# Antibody variants against the ubiquitin-like domain of rhp23

The target was the ubiquitin-like domain of UV excision repair protein rhp23 from *Schizosaccharomyces pombe*: MNLTFKNLQQQKFVISDVSADTKISELKEKIQTQQNYEVERQKLIYSGRILADDKTVGEYNIKEQDFIVCMVSRPKT

The starting antibody Fv, with heavy chain (HC) and light chain (LC) each numbered sequentially: VH: QVQLVQSGAEVKKPGASVKVSCKASGYTSTHDVIHWVRQAPGQGLEWMGWITLHNGRTNYAQKVQGRVTMTADTSTSTAYMDLRSLRSDDTAVYYCARIGSDVPENVWGQGTTVTVSS VL: DIVMTQTPLSLSVTPGQPASISCKSSQSLDEGSGFTELYWYLQKPGQPPQLLIYEVDVRASGVPDRFSGSGSGTDFTLKISRVEAEDVGIYYCMQYTNSSPTFGQGTKVEIK

Predicted starting complex, target first:
């Protein structure tokens, strides 16, 4: 399936070839490759909750017609 | 700036229902999740649930499951909370709020006082 | 549900003195996202809550630097380095680690 992401500036991007078994950590790696956002700066939010790296897309019941909020935070020191 | 404006105070009898509205106004980017939180007189904050405006998906607190329905009208950017079978311990100020990680500006409505008395 | 326990429940402070509020969670808030979703709110009399601190230690916009947050795992602290009259109210911690946020019981701070 294809997952749509939005940032707080309403800019959209799509990550293709995602399955229910795909881990959130794997999504973050794909986003880094495609968008050049560092993995450790990516905050992924679906229906108001932050997504944990060791969970899968299927565990969050993410629907292809929805979108995931992708925030790129400032590095923590 | 996003603002949340709620409907006015309500006085109800036990067994009735109440529907509180929460209109989001101002420029908003993506969302869209509205929380409902209540506070009984002299008590702390109690989370009641949330609704996602763009798809109507909800999550209710277990304590109010079965008595609450949250809905949204995307054309007016308005969320609603309908609480049925009211009891005297439902007397509270009801807030709608945008809270959580995807809202760098936490925004709370002004509150709606619901009084349940015979 | 993750239970949030605040101590003390009430605090009477001489103006200009420090204050410290503890918040403990019933389970770790380190859920593997790389972020800890622990918030602090102040509710002044007659007002809705307002955000002070998010992500444990990040001050919200406009919050004076006398407010600081710290902690990890299950143990979190809000400190006010010098309490002022405008700091009176009820302080709440909140976690939003899963789909259901929960609040502490509140800590009433007043000036003596």
């Amino acid at each position: 399936m294809n997952l749509t992401f939005k940032n707080l500036q309403q800019q959209k991007f799509v990550i293709s070839d995602v399955s229910a078994d795909t881990k959130i950590s794997e999504l973050k790696e794909k986003i880094q490759t495609q968008q050049n956002y560092e993995v450790e700066r990516q905050k992924l939010i679906y229906s108001g909750r932050i997504l944990a790296d060791d969970k899968t897309v299927g565990e969050y019941n993410i629907k292809e017609q929805d979108f995931i909020v992708c925030m790129v935070s400032r590095p923590k020191t | 700036q996003v603002q949340l404006v709620q409907s006015g105070a309500e006085v109800k009898k036990p067994g009735a229902s109440v529907k509180v509205s929460c209109k989001a106004s101002g420029y908003t980017s993506t969302h869209d999740v509205i929380h409902w939180v209540r506070q009984a007189p002299g008590q702390g904050l109690e989370w009641m649930g949330w609704i996602t405006l763009h798809n109507g998906r909800t999550n209710y607190a277990q304590k109010v499951q079965g008595r609450v329905t949250m809905t949204a009208d995307t054309s007016t950017s308005t969320a609603y909370m309908d609480l049925r079978s009211l009891r005297s311990d439902d007397t509270a100020v009801y807030y709608c709020a945008r809270i959580g990680s995807d809202v760098p500006e936490n925004v709370w409505g002004q509150g709606t006082t619901v009084t349940v008395s015979s | 549900d993750i239970v949030m326990t605040q101590t003390p429940l009430s605090l009477s402070v001489t103006p200009g003195q420090p204050a410290s509020i503890s918040c403990k969670s019933s389970q770790s808030l380190d859920e593997g996202s790389g972020f800890t979703e622990l918030y602090w709110y102040l509710q002044k009399p007659g007002q809705p809550p307002q955000l002070l601190i998010y992500e444990v230690d990040v001050r919200a916009s406009g919050v004076p630097d006398r407010f600081s947050g710290s902690g990890s795992g299950t143990d979190f602290t809000l400190k006010i380095s010098r309490v002022e009259a405008e700091d009176v109210g009820i302080y709440y911690c909140m976690q939003y680690t899963n789909s259901s946020p929960t609040f502490g019981q509140g800590t009433k701070v007043e000036i003596k």

All structures and outcomes here came from computational prediction, and none was measured in an experiment.

## Round 1: LC S33T

This swap left predicted binding about the same. In CDR-L1, serine had touched target I50 and made a backbone hydrogen bond with target K28. Threonine lost that bond, kept I50 and reached target A52, apparently an even trade. The starting design remained the parent, the best design so far and the base for the next swap.

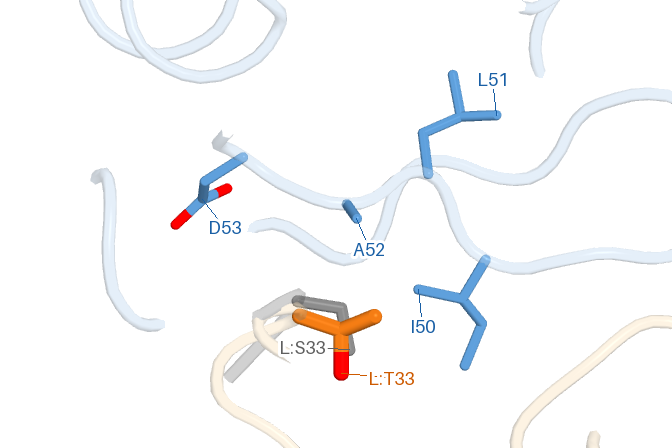
LC S33T beside target I50 and A52, with the old side chain gray, the new one orange and target residues blue. Only one of the repeated predictions is pictured each time, with dashes for its possible hydrogen bonds; the discussion ignores those that don't recur across predictions.

## Round 2: HC D102F + LC T97Y + LC S99Y

Together these swaps gave a predicted loss. In the parent, HC D102 lay against target I45, LC T97 grazed target I50 and LC S99 met target R49. The variant could not be placed reliably on the target, so its contacts offered no explanation.

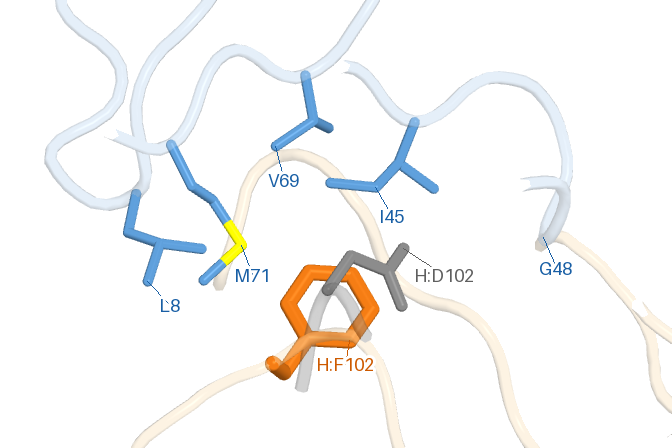
HC D102F with target L8, I45, V69 and M71.

## Round 3: HC S101F

The result was a large predicted gain. Serine in CDR-H3 had contacted target K43 and I45, whereas phenylalanine rested against I45 and R49. A broad nonpolar ring probably covered the hydrophobic I45 better than a small hydroxyl-bearing side chain could. This variant became the parent.

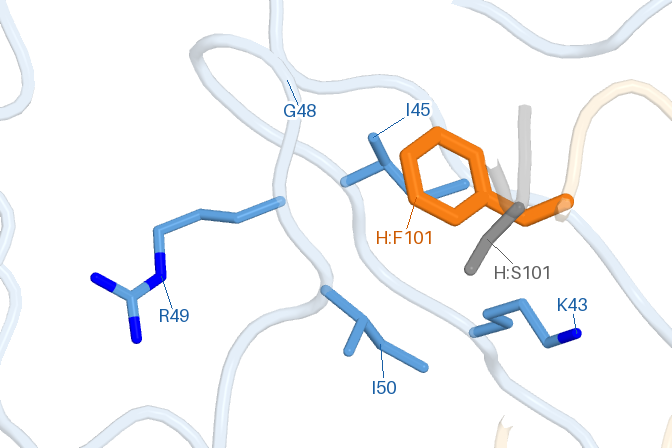
HC S101F among target K43, I45 and R49.

## Round 4: HC Y27R + LC S33R + LC T97N

This combination was predicted to weaken binding and was dropped. LC R33 touched target D53 in place of K28 and I50, and neighboring LC G32 lost its backbone hydrogen bond with D53. LC N97 gave up a marginal contact with target I50, while HC position 27 made no lasting contact in either form. The long arginine may have displaced CDR-L1, but its effect was not isolated.

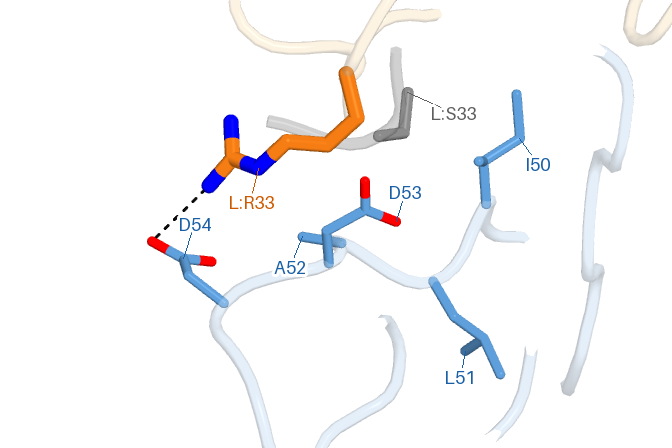
LC S33R near target I50 and D53.

## Round 5: HC H31Y + LC V58D + LC N98G

A predicted gain carried all three swaps into the parent. In CDR-H1, histidine had touched target I45 and V69, and the larger tyrosine spanned I45 and M71. Next to it, HC T30 added a hydrogen bond to the backbone of target Q10 and a contact with target F67.

LC position 58 stayed out of steady contact, and LC position 98 only brushed target G48 and R49 before and after. The tyrosine was thus a plausible contributor, though the credit belonged to the set.

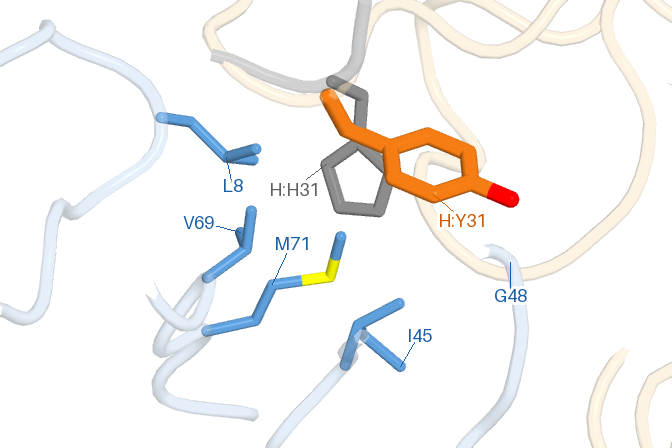
HC H31Y with target I45, V69 and M71.

## Round 6: HC W50Q

Glutamine here brought a predicted loss. The CDR-H2 tryptophan had covered target loop residues S47 and G48. Glutamine hydrogen-bonded to the S47 backbone instead, and HC R57 lost its bond to target Y46. The new polar link apparently could not replace a flat ring lying over the loop.

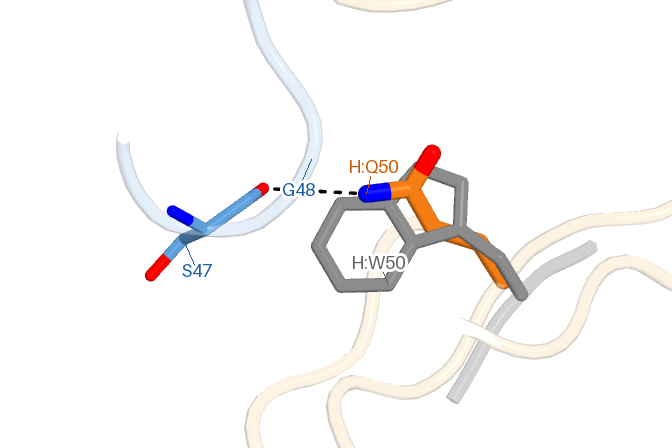
HC W50Q beside target S47 and G48.

## Round 7: LC F35Y

The swap was predicted to weaken binding. Phenylalanine in CDR-L1 had sat against target R41, Q42, K43 and I50. Tyrosine kept the last two, reached target S73 and K76, and hydrogen-bonded to the backbone of target E40 and R41. These contacts did not explain the loss, although a hydroxyl must give up bonds to water to make such links.

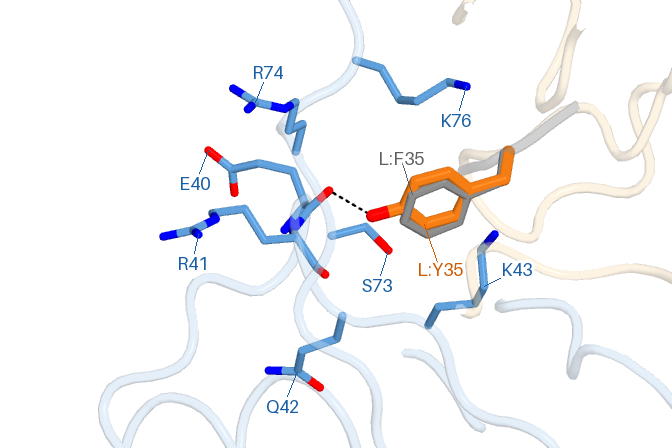
LC F35Y among target E40, R41, K43 and S73.

## Round 8: HC Y31R

A predicted loss followed this swap. Where tyrosine had bridged target I45 and M71, arginine only skimmed M71. HC T30 also lost its contact with target F67 and its hydrogen bonds to the backbone of target L8 and Q10. A flexible, charged side chain seemed poorly suited to this nonpolar patch.

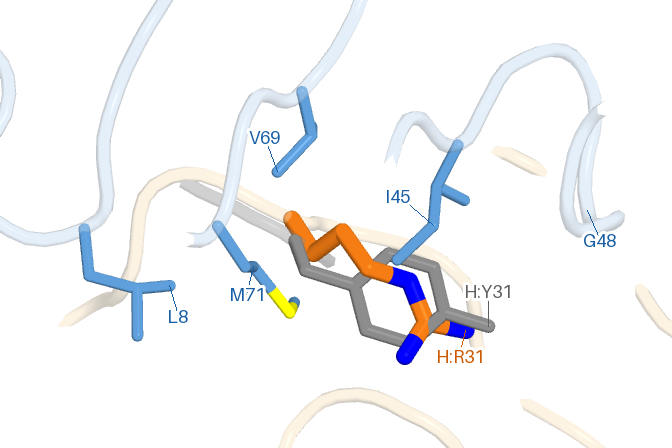
HC Y31R with target L8, I45 and M71.

## Round 9: HC R57D

Reversing this charge was predicted to strengthen binding. The CDR-H2 arginine had formed a hydrogen bond with target Y46 and a salt bridge with target D66. Aspartate exchanged these for a hydrogen bond to target S47 and a salt bridge with target R49, while HC V33 and HC W50 gained contacts along the same loop.

In the starting design, HC R57 had sat close to the likewise positive R49, so an acid probably suited this spot better. The variant became the parent.

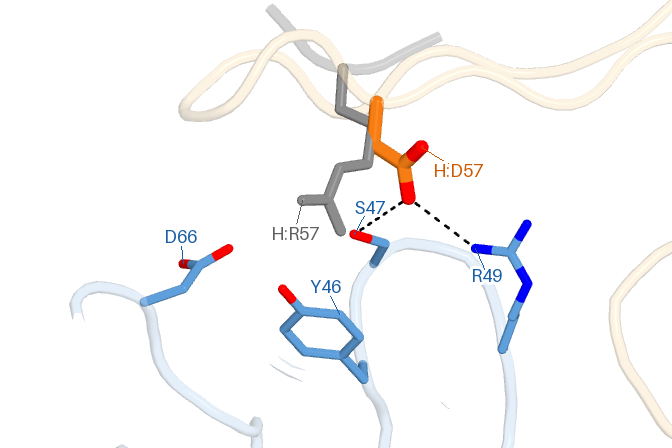
HC R57D among target Y46, S47, R49 and D66.

## Round 10: HC V33L + HC H54K + LC G98Y

These swaps produced a large predicted loss. LC G98 had by now formed a backbone-to-backbone hydrogen bond with target I50, which tyrosine lacked. HC L33 kept target G48 but lost S47, and HC K54 replaced a hydrogen bond to target D66 with a salt bridge. HC W50 and HC T52 also lost contacts with target R49 and S47, respectively. Added bulk may have spoiled the fit around that loop, but no single swap could be blamed.

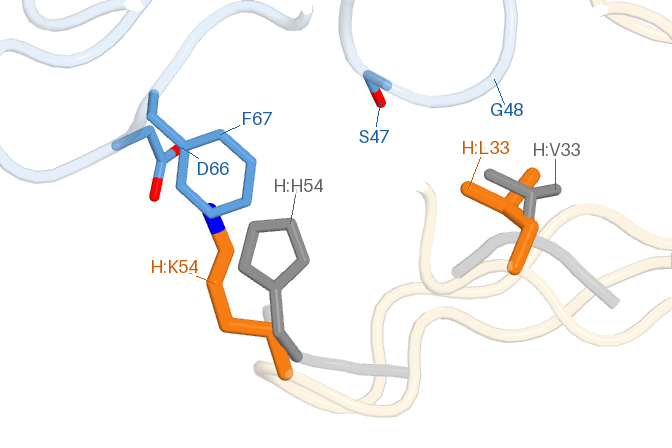
HC H54K and HC V33L with target S47, G48, D66 and F67.

## Round 11: HC H54R + HC F101S + LC E37Q

The outcome was a predicted loss. HC F101 had contacted target I45, R49, I50 and M71, and serine held none of them. HC R54 gained a salt bridge with target D66, while LC Q37 reduced a salt bridge with target K43 to a hydrogen bond. Given round 3, removal of the ring was the likeliest cause.

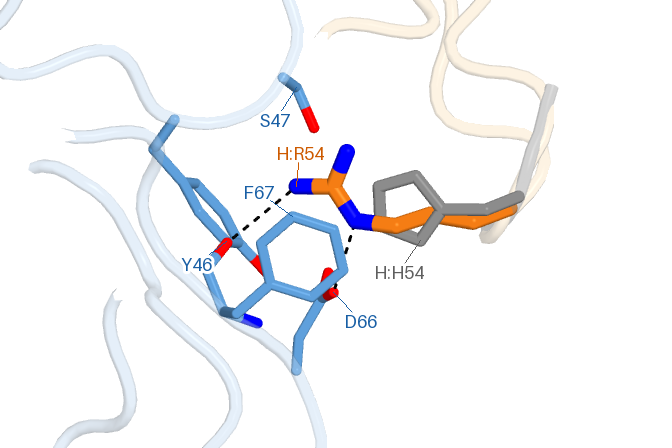
HC H54R beside target D66 and F67.

## Round 12: LC Y96W

This single swap was predicted to weaken binding greatly. Tryptophan in CDR-L3 preserved the hydrogen bond to the backbone of target G48 and also pressed against that residue. However, HC V33 lost target S47 and G48, and HC W50 lost target R49. The bigger ring may have wedged the target loop away from the HC.

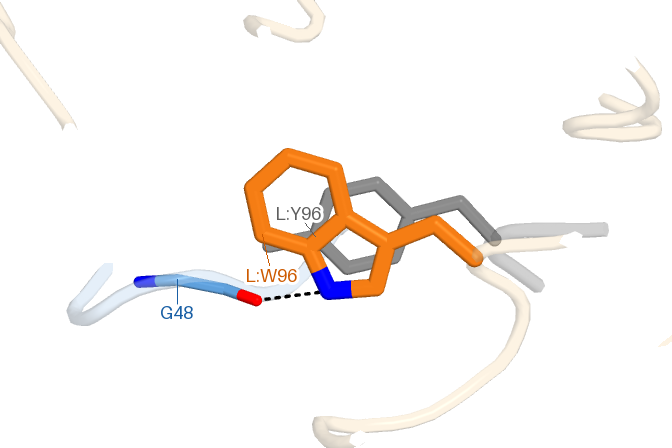
LC Y96W next to target G48.

## Round 13: LC E37Q

On its own, this swap was neutral in the prediction, and the parent was retained. Glutamine lost the salt bridge with target K43 but still touched target I50. The charge seemed dispensable, perhaps because LC E55 also paired with K43. This pointed to the HC swaps as the source of the loss in round 11.

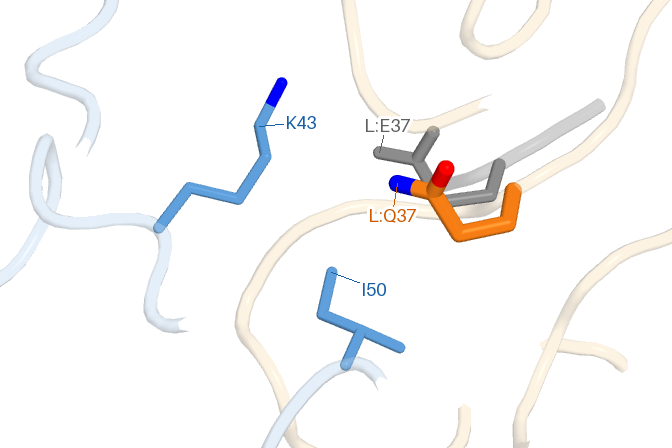
LC E37Q with target K43 and I50.

## Round 14: LC F35S

Predicted binding hardly moved. Phenylalanine had leaned on target R41, Q42 and K43, whereas serine only grazed K43 and I50. The ring therefore appeared to contribute little despite its contacts, and the loss in round 7 may have reflected a cost specific to tyrosine.

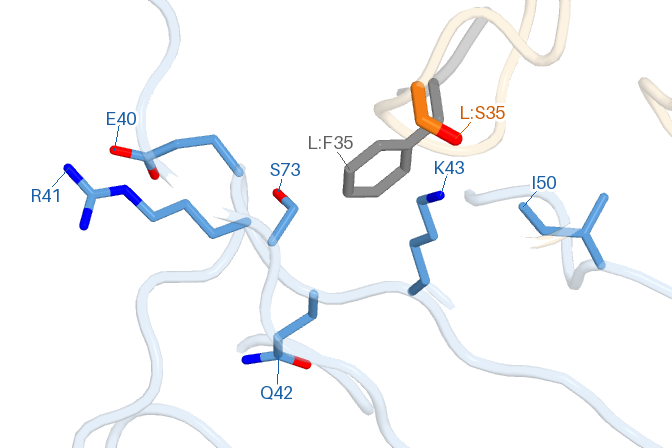
LC F35S near target R41, Q42, K43 and I50.

## Round 15: HC N59Q

Neither a gain nor a loss was predicted. Asparagine in CDR-H2 had scarcely reached target R49, and the longer glutamine hydrogen-bonded to it. The cost of ordering a flexible side chain may have offset that bond.

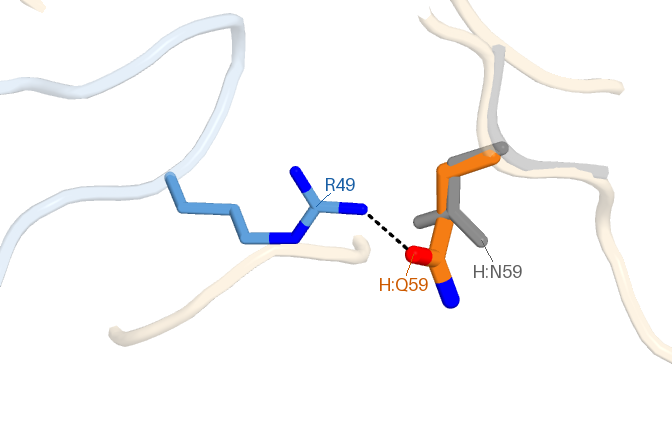
HC N59Q beside target R49.

## Round 16: HC D102M

The swap made no appreciable difference to predicted binding and was not kept. Aspartate in CDR-H3 had touched target L8 and M71, and methionine added V69. The contacts did not explain why a more hydrophobic side chain brought no benefit there.

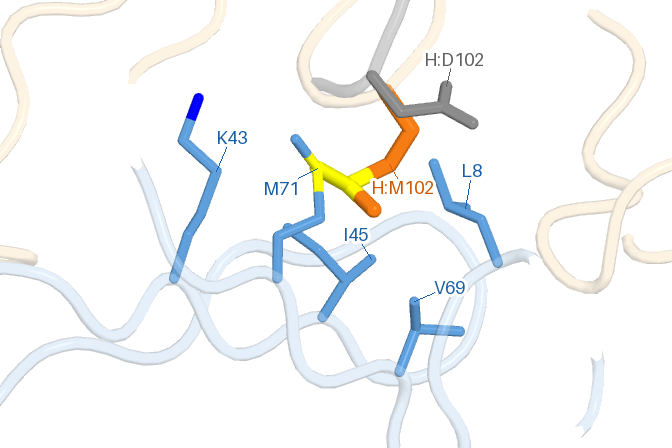
HC D102M with target L8, V69 and M71.

## The overall best design

The parent from round 9 finished best, a large predicted gain over the start. It carried HC H31Y + HC R57D + HC S101F + LC V58D + LC N98G: VH: QVQLVQSGAEVKKPGASVKVSCKASGYTSTYDVIHWVRQAPGQGLEWMGWITLHNGDTNYAQKVQGRVTMTADTSTSTAYMDLRSLRSDDTAVYYCARIGFDVPENVWGQGTTVTVSS VL: DIVMTQTPLSLSVTPGQPASISCKSSQSLDEGSGFTELYWYLQKPGQPPQLLIYEVDDRASGVPDRFSGSGSGTDFTLKISRVEAEDVGIYYCMQYTGSSPTFGQGTKVEIK

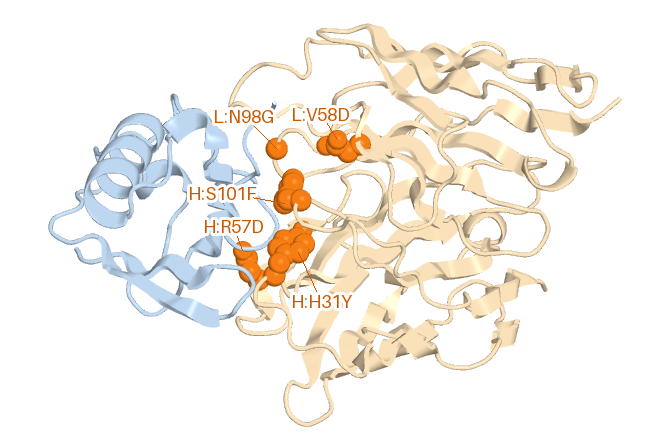
The whole final complex, with the target pale blue, the binder pale orange and side chains that differ from the start as orange spheres.

## What this target wanted from a binder

The predictions favored aromatic rings over the target's hydrophobic I45 and M71, with phenylalanine at HC 101 and tyrosine at HC 31. Around the target loop from S47 to I50, they favored tryptophan at HC 50, aspartate at HC 57 facing target R49, and tyrosine at LC 96. Valine at HC 33 and glycine at LC 98 also fitted this loop, though they were tested only in combinations.

The predictions argued against replacing the HC rings with polar or charged side chains, enlarging LC 96, or placing tyrosine at LC 35. They tolerated losing the ring at LC 35 or the charge at LC 37, and did not reward extra contacts from HC 59 or HC 102. Overall, they favored covering the nonpolar patch and fitting the loop closely over simply adding hydrogen bonds.